# Swaps in a minibinder for muconolactone delta-isomerase

A tryptophan on a strand is the landmark of this site on muconolactone delta-isomerase from Granulicella pectinivorans, where helices add both nonpolar and charged side chains. All structures and outcomes here are computed, and none has been confirmed by experiment.

Target: MKRLLLVLLSFAFLSAGLHAQGPVKTTRILAILTIKPGVQRSEFAKLMPDEVKATVRLYLEGKISEWYARGDGKGVVFLMDCATVDEAKALTAELPLDKAGYAEFTFMPLGPLTPLHWLLGDAPGQAAAK

Starting 90-residue binder: MDEAAKEALEEFAGFMSPDTLEIVREVGEEYDADEEQTRFAAIAALMAAGSPAVTDDDPVDFKFGLAGQGKKTLEIVLETMERVEESLAQ

Each trial makes swaps in the incumbent, the best binder so far, and is judged against it.

## Trial 1: D56E and D61N

Q: How do D56E and D61N change predicted affinity?

A: They probably lower it. In binder helix 4, E56 trades target A45 for R41, while N61 gives up a salt bridge to target R41. The lost charge pair may matter, but neither swap is tested alone.

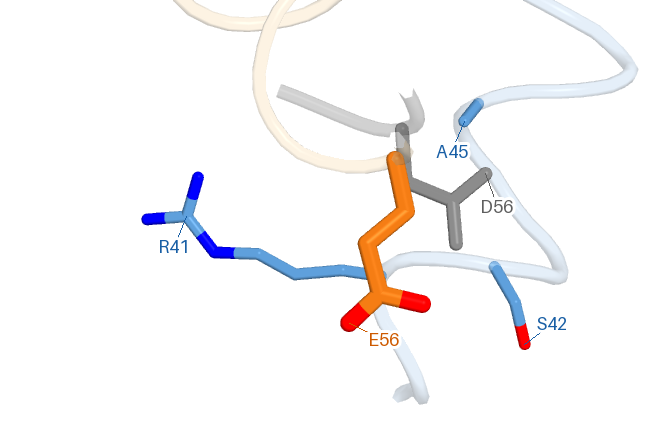
D56E beside target R41, S42 and A45, with the old side chain gray, the new orange and target residues blue. The close-ups each come from a single predicted structure, whose polar contacts are dashed; only those that persist from model to model count as bonds in the text.

## Trial 2: M47L

Q: How does M47L look for binding?

A: Poor; predicted binding deteriorates. Methionine in binder helix 3 rests against target P49, which leucine only grazes. The shorter, branched side chain apparently lacks the reach.

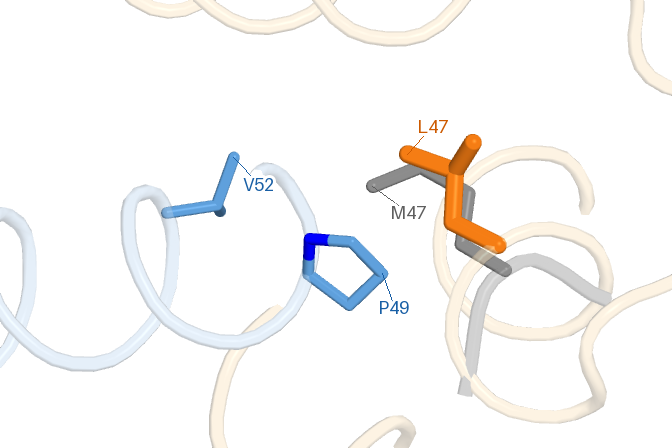
M47L with target P49 and V52.

## Trial 3: F62R

Q: Will the target be bound less tightly after F62R?

A: Yes, less tightly, as modelled. Phenylalanine in binder helix 4 covers target V52, whereas arginine finds no lasting partner. Binder V60 also loses target R41 and F44. A charge seems ill suited to this nonpolar spot.

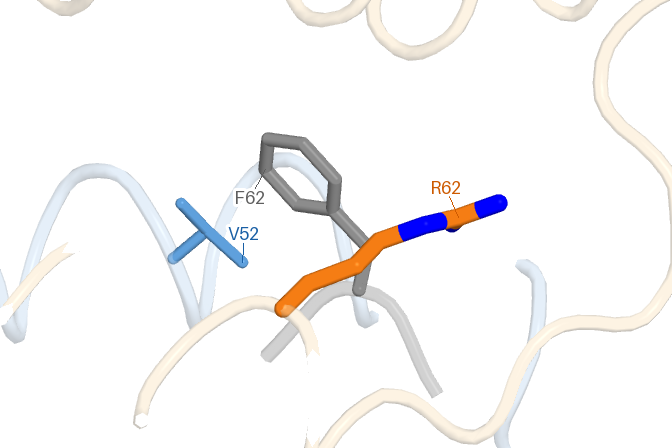
F62R beside target V52.

## Trial 4: K63Y

Q: Would K63Y be a gain or a loss for binding?

A: A predicted gain, and Y63 joins the incumbent. This helix 4 position keeps touching target M48, E51 and W67, leaves V52 and T55, and reaches V76. Aromatic packing appears to outweigh the loss of lysine's salt bridge to target E51.

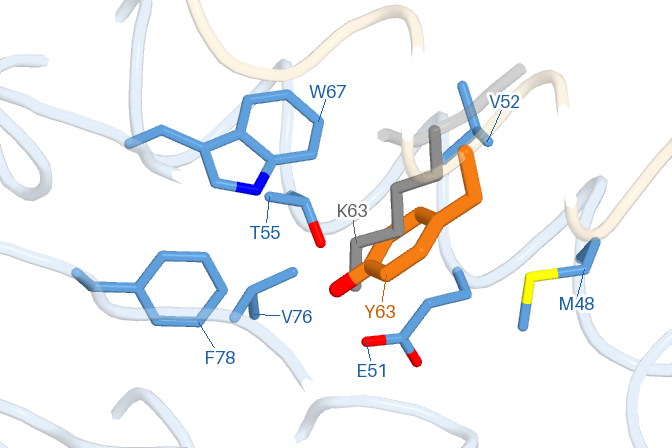
K63Y among target M48, E51, W67 and V76.

## Trial 5: Y63W

Q: In which direction does Y63W shift predicted affinity?

A: Neither; it is likely about unchanged, and Y63 stays. Tryptophan adds target L33, I35, F44 and L97 but leaves W67. The pocket seems to accept either ring, without rewarding the wider reach.

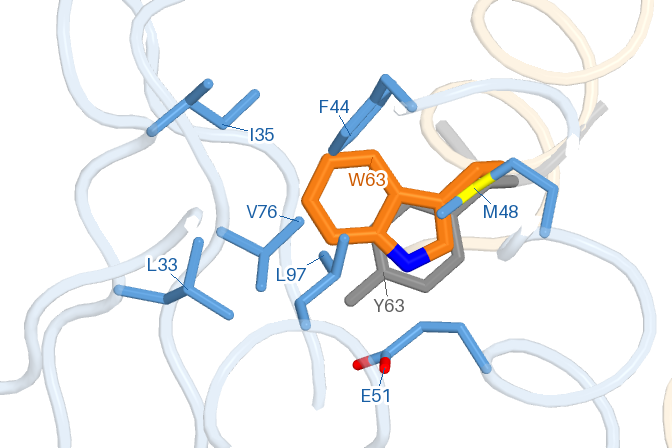
Y63W among target L33, I35, F44, M48 and L97.

## Trial 6: Y63E

Q: For binding, is Y63E an upgrade or a downgrade?

A: A computed downgrade. Glutamate still touches target M48 and W67, but loses V76 and brings a negative charge near E51. Repulsion and the missing ring plausibly both contribute.

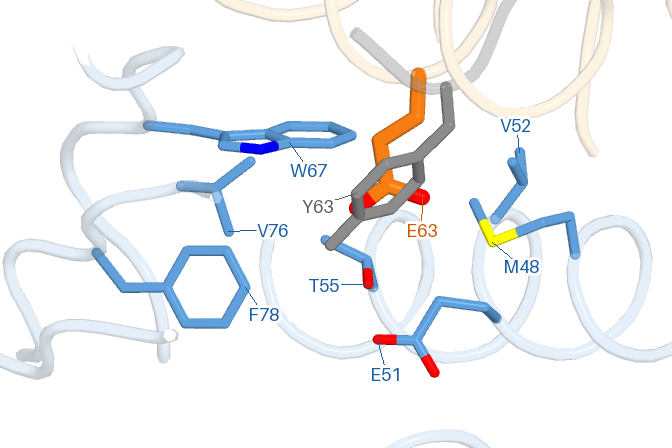
Y63E among target M48, E51, V52 and W67.

## Trial 7: M81Y

Q: How does M81Y change predicted affinity?

A: It probably lowers it sharply. Either side chain in binder helix 5 meets target P49 and K53, so those contacts do not explain the drop. Binder M47, D56 and P59 lose contacts, suggesting that the ring disturbs the fit elsewhere.

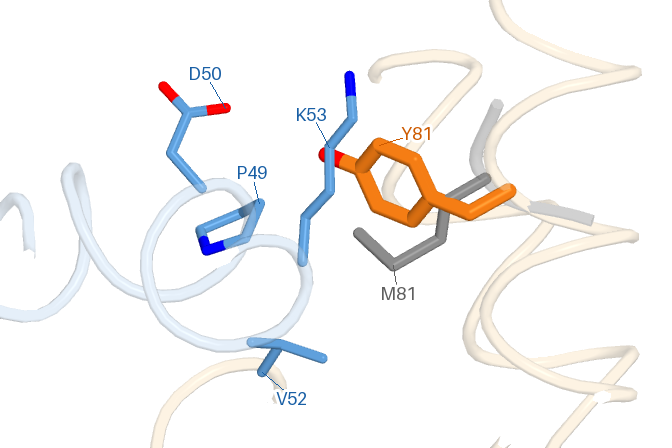
M81Y beside target P49, D50, V52 and K53.

## Trial 8: E75D

Q: How does E75D look for binding?

A: Poor, with weaker binding expected. Both acids touch target L60 from binder helix 5, leaving the result unexplained by contacts. Aspartate's lower tendency to form helices is one possibility.

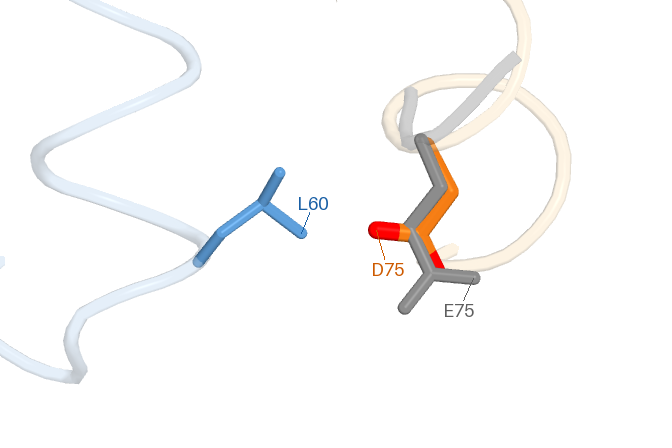
E75D next to target L60.

## Trial 9: D57K and E82M

Q: Will the target be bound less tightly after D57K and E82M?

A: No, about equally tightly in the prediction, and neither swap is kept. Salt bridges from binder helices 4 and 5 to target R41 and R57 give way to glancing contacts, while binder V60 gains target A45. Those bridges may be dispensable, or the swaps may offset each other.

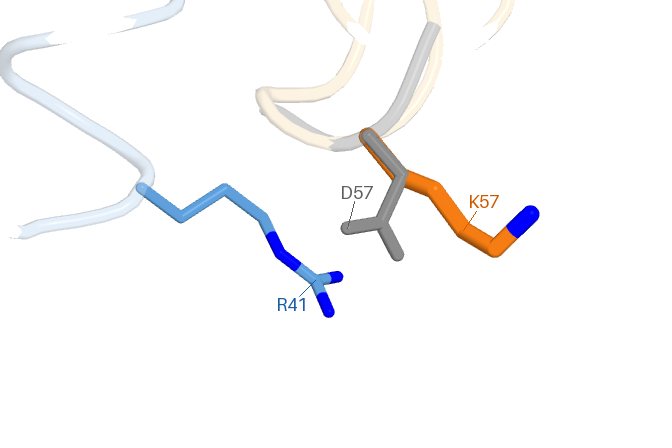
D57K next to target R41.

## Trial 10: A67P

Q: Would A67P be a gain or a loss for binding?

A: A modelled gain, so P67 is carried forward. This loop residue lies against target W67, Y68 and A69 before and after. Binder D61 recovers the salt bridge to target R41 that it lost with K63Y. Proline may steady the loop in a useful shape.

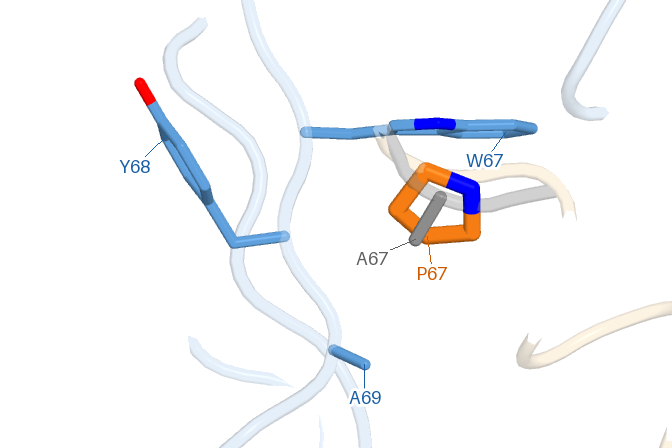
A67P against target W67, Y68 and A69.

## Trial 11: F64D and P67W

Q: In which direction do F64D and P67W shift predicted affinity?

A: Steeply downward, with no reliable placement of the binder. In the incumbent, F64 in helix 4 meets target G75 and V76, and P67 lies along the strand bearing target W67. A buried charge or a crowded loop could be responsible.

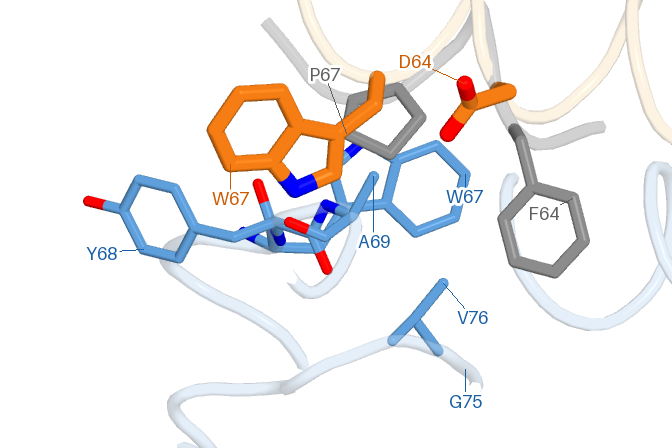
P67W and F64D laid onto the earlier design's pose, near target W67, Y68, A69, G75 and V76.

## Trial 12: P67W and E82W

Q: For binding, is P67W with E82W an upgrade or a downgrade?

A: A large predicted downgrade. The swaps replace the loop proline and the partner of target R57, and the resulting complex is too uncertain to read contacts from. P67W is suspect because it recurs, but it is never isolated.

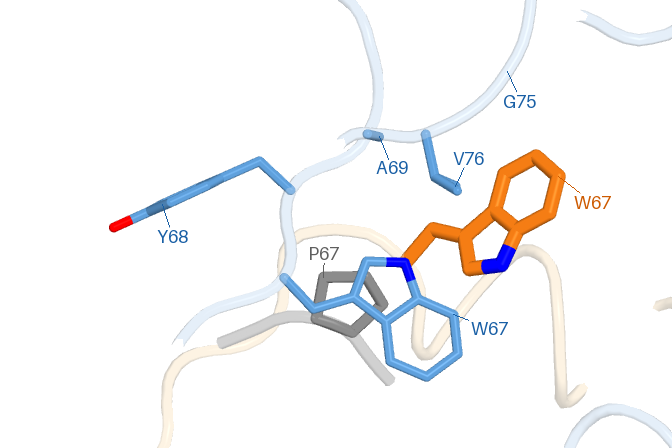
P67W near target W67, Y68, A69 and V76.

## Trial 13: P67M

Q: How does P67M change predicted affinity?

A: It probably leaves it about unchanged, and proline stays. Methionine keeps target W67, Y68 and A69 and adds V76. Extra nonpolar contact may compensate for a looser loop.

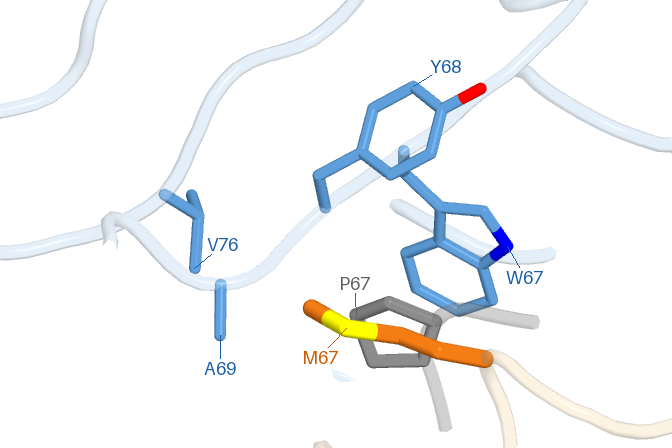
P67M against target W67, Y68, A69 and V76.

## Trial 14: L66F and E85Q

Q: How do L66F and E85Q look for binding?

A: Very poor; computed binding deteriorates greatly. In binder helix 4, F66 adds target V56 to V52 and W67. In helix 5, binder Q85 escapes the like charge of target D50, but its salt bridge to K53 becomes a hydrogen bond. Either crowding or the lost charge pair might be the cost.

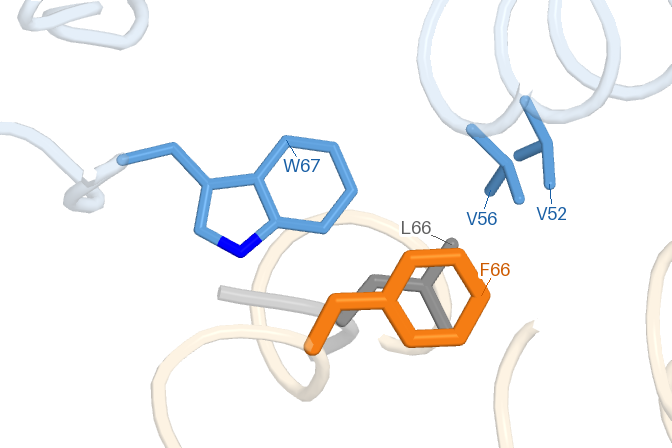
L66F among target V52, V56 and W67.

## Trial 15: L66T

Q: Will the target be bound less tightly after L66T?

A: Yes, far less tightly, by prediction. Leucine nestles against target V52 and W67, while the smaller, polar threonine holds neither. This single swap suggests that covering the nonpolar patch matters greatly.

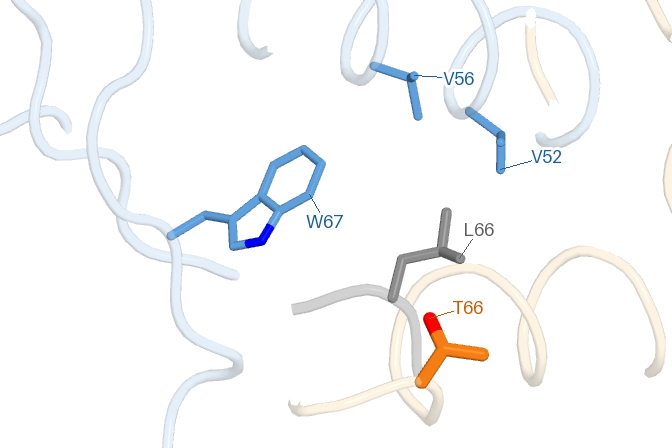
L66T with target V52, V56 and W67.

## Trial 16: L66Y and M81A

Q: Would L66Y and M81A be a gain or a loss for binding?

A: A heavy predicted loss, without a trustworthy bound arrangement. Tyrosine may crowd target V52 and W67, and alanine may leave target P49 and K53 uncovered. Their effects cannot be separated.

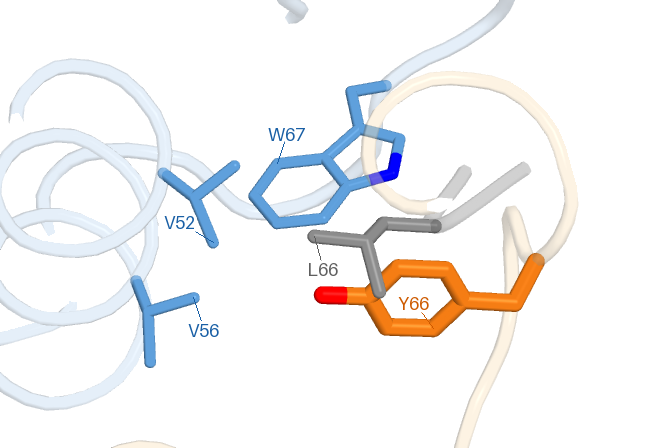
L66Y near target V52, V56 and W67.

## Trial 17: P18E and P59L

Q: In which direction do P18E and P59L shift predicted affinity?

A: Upward; it likely rises, and both enter the incumbent. In binder helix 4, L59 extends proline's contact with target M48 to A45 and P49. Binder D57 also gains a backbone hydrogen bond to target R41. Position 18 in binder helix 2 has no stable target contact either way, but could affect the fold, so the credit belongs to the pair.

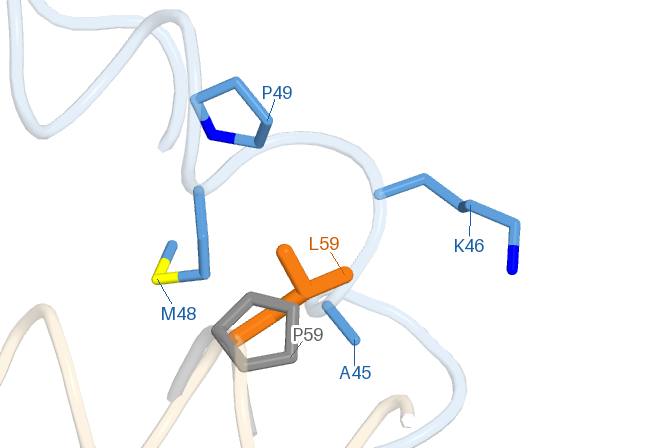
P59L beside target A45, K46, M48 and P49.

## Trial 18: P67K

Q: For binding, is P67K an upgrade or a downgrade?

A: A severe modelled downgrade. Lysine keeps target Y68 but loses W67 and A69, and binder D57 loses its backbone hydrogen bond to target R41. Since methionine is tolerated here, charge is a likelier cause than length.

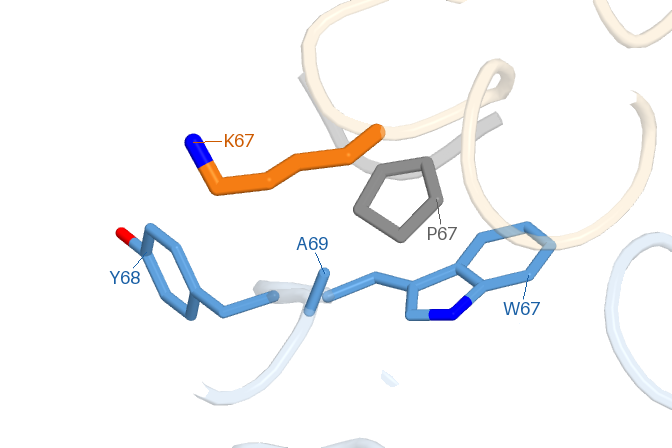
P67K beside target W67, Y68 and A69.

## What this target wants

The best design carries P18E, P59L, K63Y and A67P. It is predicted to bind far better than the start, with a confidently modelled interface.

Final binder: MDEAAKEALEEFAGFMSEDTLEIVREVGEEYDADEEQTRFAAIAALMAAGSPAVTDDDLVDFYFGLPGQGKKTLEIVLETMERVEESLAQ

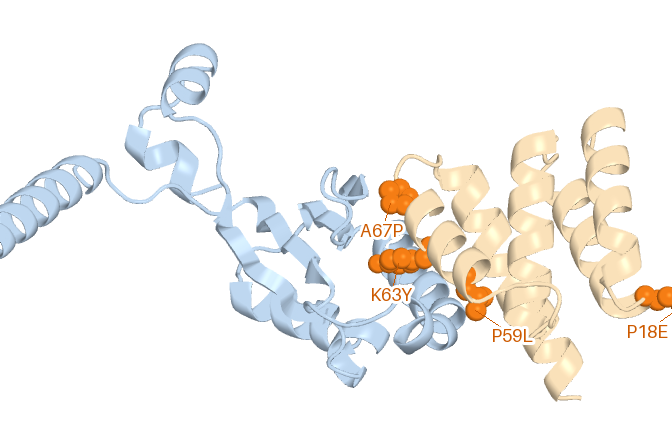
The final complex, with the target pale blue, the binder pale orange and changed side chains as orange spheres.

The predictions favor a largely nonpolar face on binder helix 4 and its following loop. That means tyrosine or tryptophan at 63 against target M48 and V76, phenylalanine at 62 against target V52, leucine at 66 against target V52 and W67, and proline or methionine at 67. Binder L59 is favored together with E18.

Around that face, the predictions favor keeping binder M47 and M81 against target P49, and binder E75 against target L60. Support for binder F64 and D61 comes only from paired swaps, and some salt bridges appear expendable.

The changes they disfavor in the binder are arginine at 62, lysine at 67, an acid at 63 near target E51, a small polar residue at 66, shorter side chains at 47 or 75, and a bulky ring at 81. Tryptophan at binder position 67 also warrants caution.